# Designing an antibody against an HRDC domain-containing protein

The surface this antibody Fv covers is a patch of helices and loops, mixing hydrophobic side chains, glutamates and exposed backbone, on an HRDC domain-containing protein from Bacillota. All structures are computed, and each mutation's effect is judged from the modelled interface rather than measured.

Target: MPIEDTPIYKELREYRIVKSREERIKAYYIYNNAQMEQIIAEMPETYGELMQIKGFADKNCSKYGDAIIDIVKKHK

Starting design: VH: EVKLVESGGGLVQPGGSLSLSCAASGFTLSYRHMTWVRQPPGKALEWLALIRNIFRGSTTEYSASVKGRFTISRDNSQSILYLQMNALRAEDSATYYCTRIVGRSGAMNYWGQGTTLTVSS VL: DIQMTQSPASLSVSVGETVTITCRATKNIDNKLAWYQQKQGRSPQLLVYAASFLADGVPSRFSGSGSGTQFSLRINSLQSEDFGNYYCQHGKSFPLTFGGGTKLEIK

Co-folded model of the target and the binder:
């Protein structure tokens, strides 16, 4: 099954759309498609695990980290 | 809760074959990288084999000690991981664990209780 | 292949002491180092991943440090339940390899 058709991909993309509208920035400033695919491939359930993915420093983890982890846990 | 339960261990003669199973629950097996690790009595841990998640094409890796003799596989619909072991030797006697890997760190964050293989004549 | 050299091989200490176990890699493994505890007759349990991150439920008296080729696990205020074997393991490349273990005995 293509990654784009998975429920977790769709939820991560929807979250990104909502946040980009709220913050009035381009969607890829939230996280880009490569980062989203790494989230799915790694399925991080903690901040420590999320921080191991390229582009998710402490700042990024605190800003979007709770939501990303919650989405991953829904689909685990 | 994440749970891993190994089964299929037993007594086998040298040159024999055995298949181990690992029942996985509490997570989607196809989304995770999974491994087998063994531990001979009183000795250190040894990684044996890995199967990647479906997003990495379910590709496999083997240690030199088992390559060509052991095959890791999984049935995603039943949520079962397998280790097919052929051409067994006395040095394969160990407790066998299935584990789930934390991808980028390579750490093994969940372990089953283990199943014991004894290879002897 | 990357080999992990773990020291000491065994250690006899009293409850309340501070213990440090070390692990050296033959090549740079960045922070891709894990520590495990294995009590007698039990499965290994993850203590630390990515060199310094505690796994869920691990007491704060445990800490990991290091990067590159040199790593340590520190146990402050050793408790009686901490006895057992400790293993390091790298996740940088295949094969994944474990250290030889450290047997921690209560004096």
């Amino acid at each position: 099954m293509p990654i784009e058709d998975t429920p977790i991909y769709k939820e991560l993309r929807e979250y990104r759309i909502v946040k980009s509208r709220e913050e009035r920035i381009k969607a890829y400033y939230i996280y880009n498609n490569a980062q989203m695919e790494q989230i799915i491939a790694e399925m991080p359930e903690t901040y420590g695990e999320l921080m191991q993915i390229k582009g998710f420093a402490d700042k990024n983890c605190s800003k979007y980290g709770d939501a990303i982890i919650d989405i991953v846990k829904k689909h685990k | 809760e994440v749970k891993l339960v190994e089964s299929g261990g037993g007594l086998v003669q040298p040159g024999g074959s055995l298949s181990l199973s690992c029942a996985a629950s509490g997570f989607t097996l196809s989304y995770r990288h999974m491994t087998w690790v063994r531990q001979p009595p009183g000795k250190a841990l040894e990684w044996l084999a890995l199967i990647r998640n479906i997003f990495r094409g379910s590709t496999t890796e083997y240690s030199a000690s088992v390559k060509g003799r052991f095959t890791i596989s999984r049935d995603n619909s039943q949520s079962i991981l397998y280790l097919q072991m052929n051409a067994l030797r006395a040095e394969d006697s160990a407790t066998y664990y299935c584990t789930r890997i934390v991808g980028r760190s390579g750490a093994m964050n969940y372990w089953g209780q283990g199943t014991t293989l004894t290879v002897s004549s | 292949d990357i080999q992990m050299t773990q020291s000491p091989a065994s250690l006899s200490v009293s409850v309340g002491e501070t213990v440090t176990i070390t692990c050296r890699a033959t090549k740079n493994i960045d922070n891709k180092l894990a520590w495990y505890q294995q009590k007698q007759g039990r499965s290994p349990q993850l203590l630390v991943y990515a060199a310094s991150f505690l796994a869920d439920g691990v007491p704060s008296r445990f800490s990991g440090s290091g990067s590159g080729t040199q790593f340590s696990l520190r146990i402050n205020s050793l408790q009686s339940e901490d006895f057992g074997n400790y293993y390091c393991q790298h996740g940088k490349s295949f094969p994944l390899t474990f250290g030889g273990g450290t047997k921690l005995e209560i004096k």

Numbering runs sequentially along each chain. Residues marked heavy or light are the antibody's, and CDRs are its binding loops. Each mutant is built on and compared with the running best, initially the starting design.

## Mutant 1

What happens with tryptophan in place of both heavy Gly26 (CDR-H1), which grazes target Lys76, and heavy Asn53 (CDR-H2), which hydrogen-bonds to the backbone of target Ala41?

Result: Predicted binding is reduced, and the antibody cannot be placed reliably. Tryptophan may be too bulky to reproduce asparagine's hydrogen bond, though either mutation could be responsible.

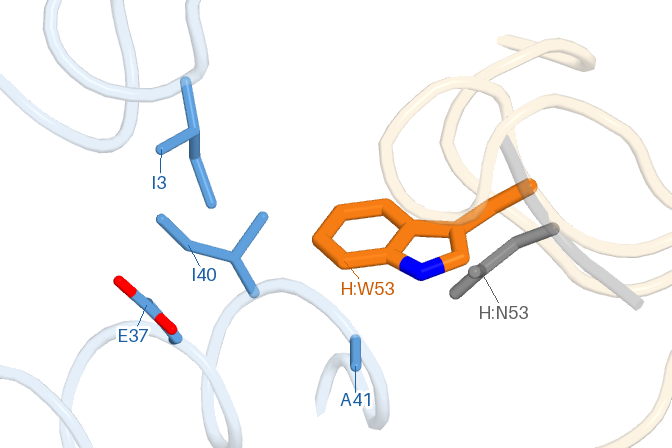
Tryptophan (new, orange) in place of heavy Asn53 (old, gray), with target Ile3, Glu37, Ile40 and Ala41 (blue). In every panel, a dashed line is a polar contact in that particular model; the description keeps to bonds found in a majority of the models.

## Mutant 2

Heavy Phe55 (CDR-H2) rests against target Ile3, Thr6 and Ile40. Heavy Arg104 (CDR-H3) lies against target Glu42 and Ile53, hydrogen-bonding to Glu42 and Gln52. How do leucine in place of Phe55 and phenylalanine in place of Arg104 fare?

Result: The mutant ranks worse, with an uncertain binding mode. Losing a positive, hydrogen-bonding side chain beside a glutamate is a plausible cause.

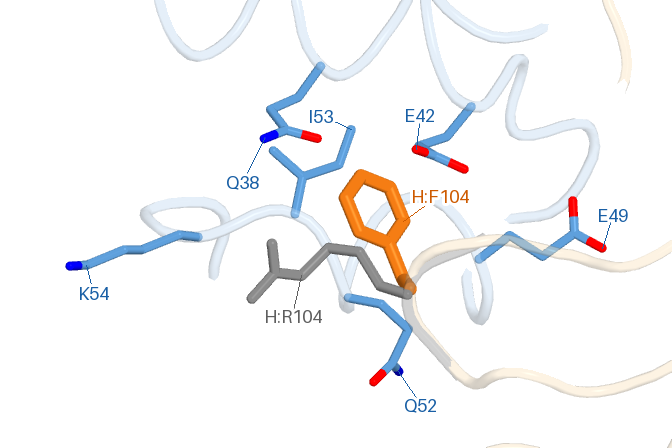
Phenylalanine in place of heavy Arg104, with target Glu42, Gln52 and Ile53.

## Mutant 3

Light Tyr49, a framework residue, covers target Gly48 and Glu49 and hydrogen-bonds to Thr46 and the Glu49 backbone. What follows from tryptophan in place of Tyr49, with aspartate in place of heavy Gly26, near target Lys76?

Result: Predicted binding is weaker, and no dependable arrangement emerges. Tryptophan stays aromatic but lacks the hydroxyl that probably anchors tyrosine here.

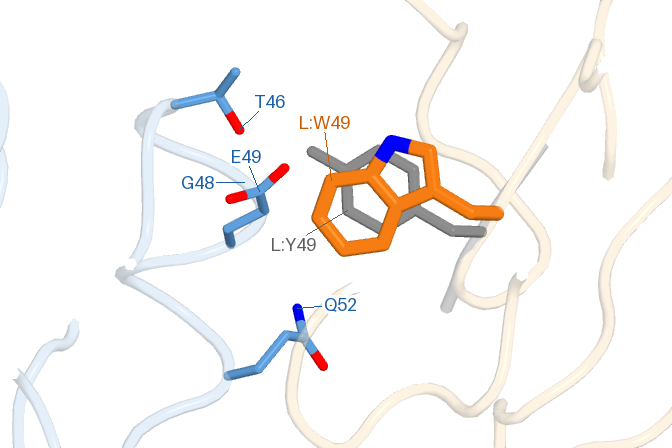
Tryptophan in place of light Tyr49, with target Thr46, Gly48 and Glu49.

## Mutant 4

Heavy Ile54 (CDR-H2) makes no consistent contact, and heavy Asn109 (CDR-H3) brushes target Glu49. What about methionine in place of Ile54 and aspartate in place of Asn109?

Result: The pair is predicted to destabilize the complex, leaving its geometry unresolved. The new negative charge may repel target Glu49.

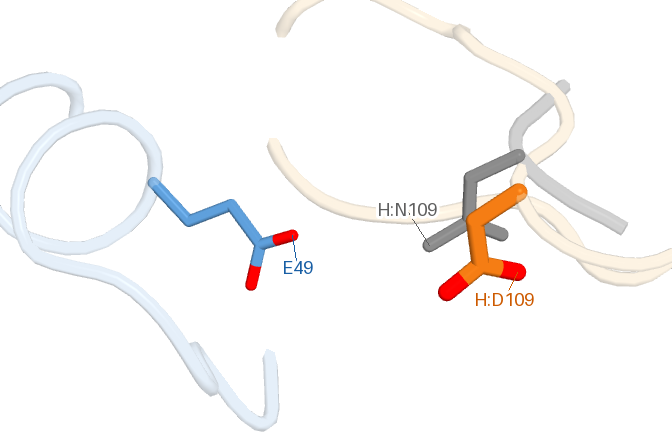
Aspartate in place of heavy Asn109, with target Glu49.

## Mutant 5

What is the effect of tryptophan in place of heavy Ile54, which has no regular partner, and methionine in place of heavy Phe55, which meets target Ile3, Thr6 and Ile40?

Result: Predicted binding is improved, and this becomes the running best. Trp54 reaches target Thr6, Met55 nestles against target Ile3, Ile40 and Ala41, and heavy Arg104 gains a hydrogen bond to target Gln38. A broad ring and a flexible neighbour may together cover this largely nonpolar patch more fully.

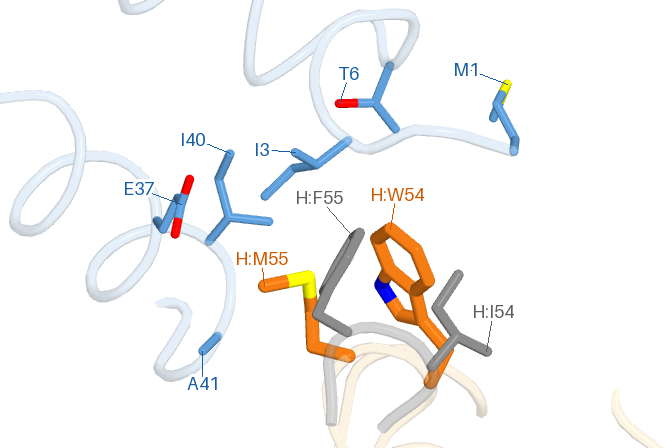
Tryptophan in place of heavy Ile54 and methionine in place of heavy Phe55, with target Ile3, Thr6, Ile40 and Ala41.

## Mutant 6

In CDR-L2, light Ala50 skims target Gln52, and light Phe53 lies over target Gly48 and Met51. How does the complex respond to serine in place of Ala50 and tyrosine in place of Phe53?

Result: Predicted binding is far weaker, with no trustworthy placement. Both mutations add hydroxyls, which may be costly to bury without hydrogen-bond partners.

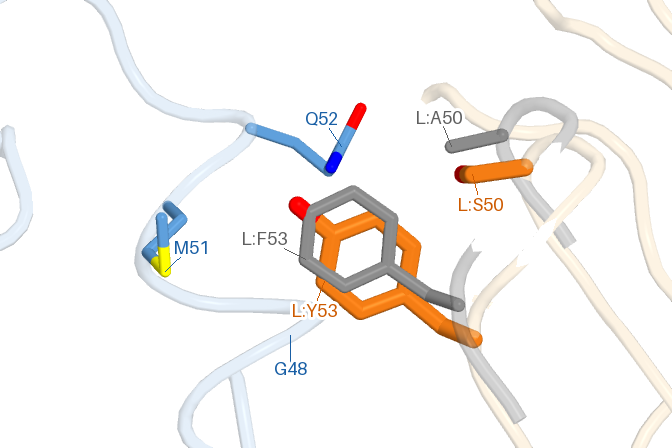
Serine in place of light Ala50 and tyrosine in place of light Phe53, with target Gly48, Met51 and Gln52.

## Mutant 7

Heavy Gly103 (CDR-H3) just reaches target Glu42. What happens with serine in place of Gly103 and threonine in place of light Phe53, the ring over target Gly48 and Met51?

Result: This mutant ranks worse. Ser103 still only grazes target Glu42, while Thr53 keeps target Gly48 but loses Met51, probably for lack of reach. Light Asp56 now meets target Thr46, but light Tyr49 loses its hydrogen bond to Thr46 and its packing against Glu49.

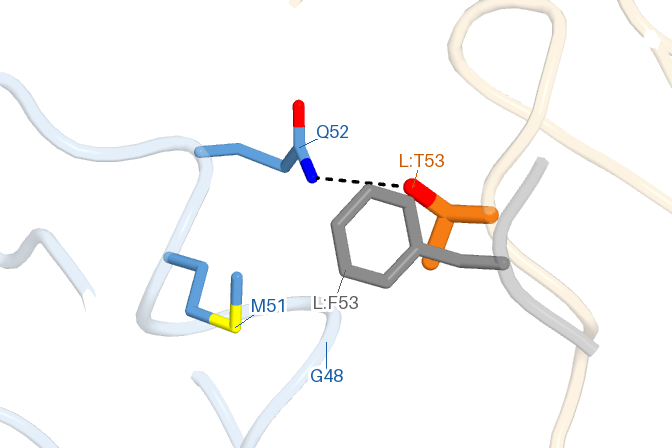
Threonine in place of light Phe53, with target Gly48, Met51 and Gln52.

## Mutant 8

Heavy Tyr31 (CDR-H1) leans on target Met43, and heavy Arg100 (CDR-H3) forms a salt bridge with target Glu45. What do threonine in place of Tyr31 and lysine in place of Arg100 do?

Result: Predicted binding is greatly reduced, and the docking is uncertain. Threonine offers methionine less surface, while lysine keeps the charge but may miss arginine's forked hydrogen-bonding geometry.

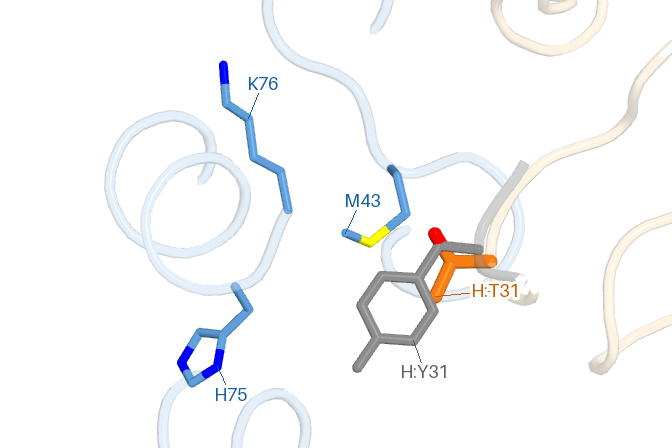
Threonine in place of heavy Tyr31, with target Met43, His75 and Lys76.

## Mutant 9

What about tyrosine in place of heavy Gly26, at the fringe of target Lys76, and leucine in place of heavy Tyr31, against target Met43?

Result: The mutant is expected to be a weaker binder. Tyr26 remains marginal and Leu31 still contacts target Met43, so the contacts do not explain the decline.

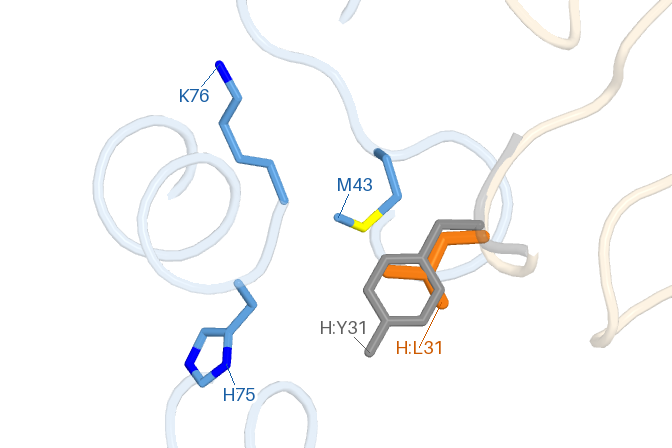
Leucine in place of heavy Tyr31, with target Met43, His75 and Lys76.

## Mutant 10

Heavy Trp54 sits against target Thr6, and heavy Gly103 borders target Glu42. How do glycine in place of Trp54 and threonine in place of Gly103 compare?

Result: They rank far worse, without a settled binding mode. Glycine removes the ring's packing surface, and threonine's branching may also strain CDR-H3.

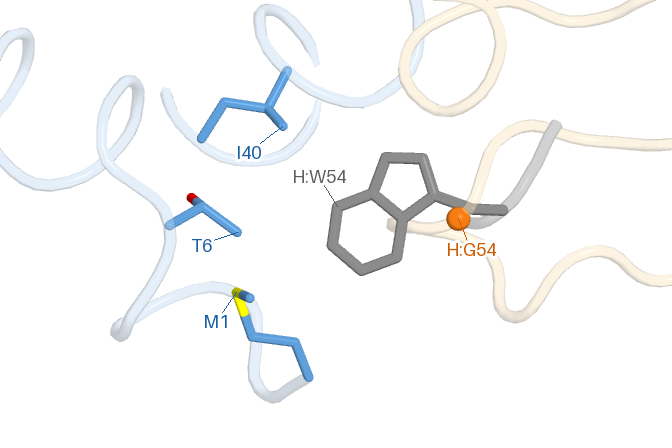
Glycine in place of heavy Trp54, with target Met1, Thr6 and Ile40.

## Mutant 11

What follows from asparagine in place of light Phe53, over target Gly48 and Met51, and threonine in place of light Ser93 (CDR-L3), which has no lasting contact?

Result: Predicted binding is reduced. Asn53 only brushes target Gly48 and Gln52, and Thr93 finds no partner. Together with the tyrosine and threonine variants, this suggests that light position 53 prefers a large, wholly nonpolar side chain.

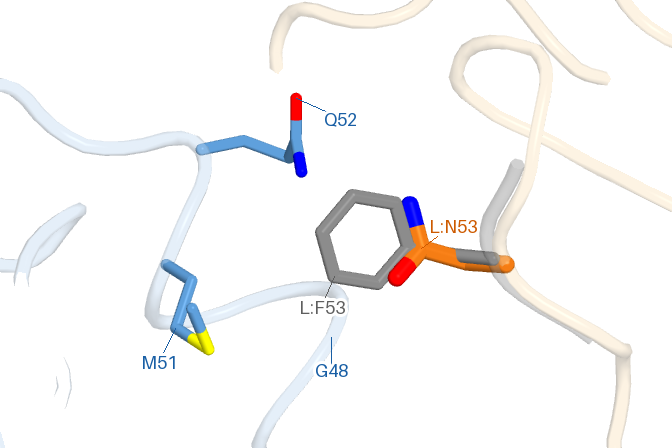
Asparagine in place of light Phe53, with target Gly48, Met51 and Gln52.

## Mutant 12

Light Asn31 (CDR-L1) lightly touches target Gln52. What happens with tyrosine in place of light Asn31 and leucine in place of heavy Tyr31, the partner of target Met43?

Result: The mutant is expected to be a much weaker binder and cannot be positioned reliably. Mutant 9 stayed docked with the same leucine, so suspicion falls on the new tyrosine, which may crowd target Gln52.

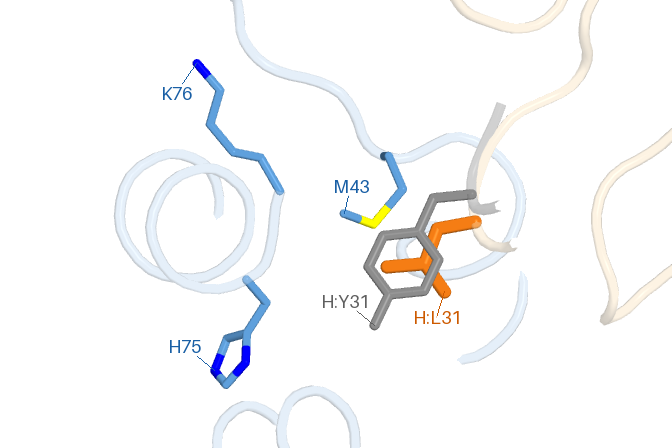
Leucine in place of heavy Tyr31, with target Met43, His75 and Lys76.

## Mutant 13

Heavy Tyr31 and Arg32 both contact target Met43. Arg32 also hydrogen-bonds to the Met43 backbone and pairs with target Glu45. How do serine in place of Tyr31 and tyrosine in place of Arg32 fare?

Result: They are predicted to destabilize the complex severely, leaving no clear arrangement. Giving up a salt bridge and a packing ring together probably undermines CDR-H1's hold.

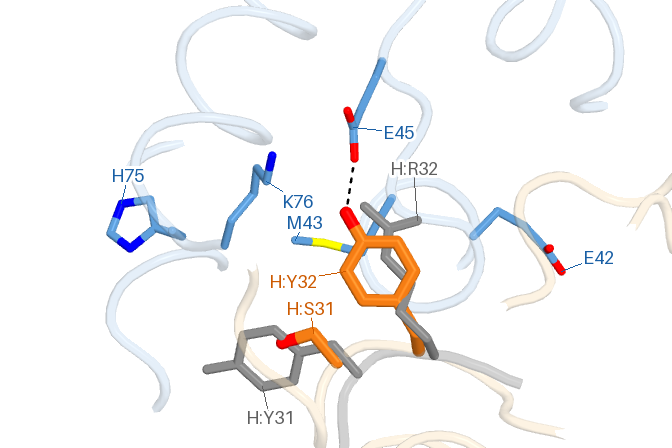
Serine in place of heavy Tyr31 and tyrosine in place of heavy Arg32, with target Glu42, Met43 and Glu45.

## Mutant 14

What is the effect of glycine in place of heavy Ser58 (CDR-H2), which has no consistent contact, and phenylalanine in place of heavy Gly103, beside target Glu42?

Result: Predicted binding is stronger, making this the running best. Neither new residue gains a contact, but heavy His33 now hydrogen-bonds to the target Ala41 backbone and heavy Arg104 presses against target Gln52. Light Tyr49 loses its bond to the target Glu49 backbone. The benefit may come indirectly, through loop shape.

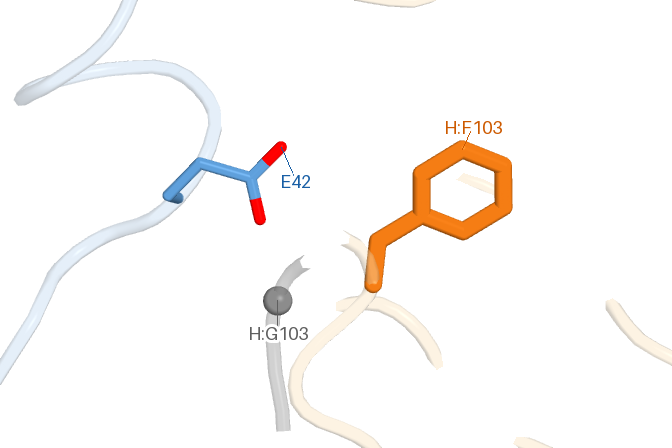
Phenylalanine in place of heavy Gly103, with target Glu42.

## Mutant 15

Heavy His33 (CDR-H1) hydrogen-bonds to the target Ala41 backbone, while light Ser52 (CDR-L2) has no regular partner. What about serine in place of His33 and asparagine in place of Ser52?

Result: The mutant ranks far better and becomes the running best. Neither new residue holds a contact. However, heavy Arg32 gains a hydrogen bond to the target Glu42 backbone, and heavy Arg56 settles against target Ala41, bonding to its backbone. The smaller serine may make room for these arginines, though its contribution is not isolated.

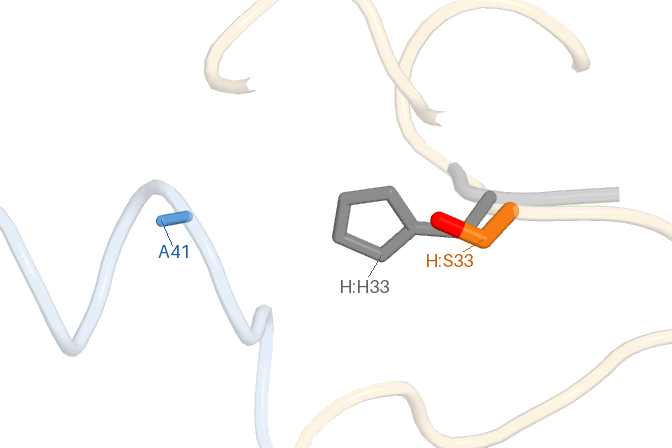
Serine in place of heavy His33, with target Ala41.

## The overall best

Mutant 15 ranks far better than the start, with a confidently predicted interface. It carries heavy Ser33, Trp54, Met55, Gly58 and Phe103, and light Asn52.

Final design: VH: EVKLVESGGGLVQPGGSLSLSCAASGFTLSYRSMTWVRQPPGKALEWLALIRNWMRGGTTEYSASVKGRFTISRDNSQSILYLQMNALRAEDSATYYCTRIVFRSGAMNYWGQGTTLTVSS VL: DIQMTQSPASLSVSVGETVTITCRATKNIDNKLAWYQQKQGRSPQLLVYAANFLADGVPSRFSGSGSGTQFSLRINSLQSEDFGNYYCQHGKSFPLTFGGGTKLEIK

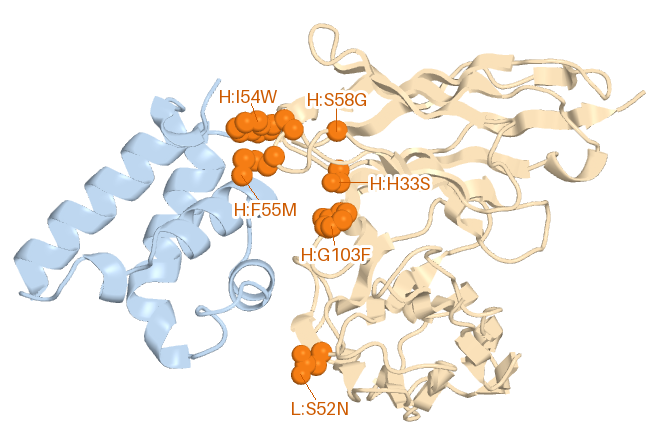
The final complex, with the target pale blue, the antibody pale orange and side chains that differ from the start as orange spheres.

## What this target wants

Because mutations came in pairs, preferences at single positions remain inferences. The predictions favor arginines along the target's acidic stretch: heavy Arg32 and Arg100 pair with target Glu45, heavy Arg56 pairs with target Glu42, and heavy Arg104 spans target Gln38, Glu42, Gln52 and Ile53. Exposed backbone at target Ala41 to Met43 suits hydrogen-bond donors, supplied by heavy Asn53, Arg56 and Arg32.

They also favor large nonpolar side chains on either flank: heavy Trp54 and Met55 around target Ile3, Thr6 and Ile40, and light Phe53 over target Gly48 and Met51. Tyrosine is preferred at light 49, bonding to target Thr46, and at heavy 31, which finally rests against target Lys76. Compact light Asn31 and Ala50 suit target Gln52, and a small residue at heavy 33 may leave useful room.

The predictions argue against replacing the contacting arginines, shrinking heavy Tyr31 or Trp54, making light 53 polar, adding bulk at heavy 53 or light 31, and placing negative charge near target Glu49.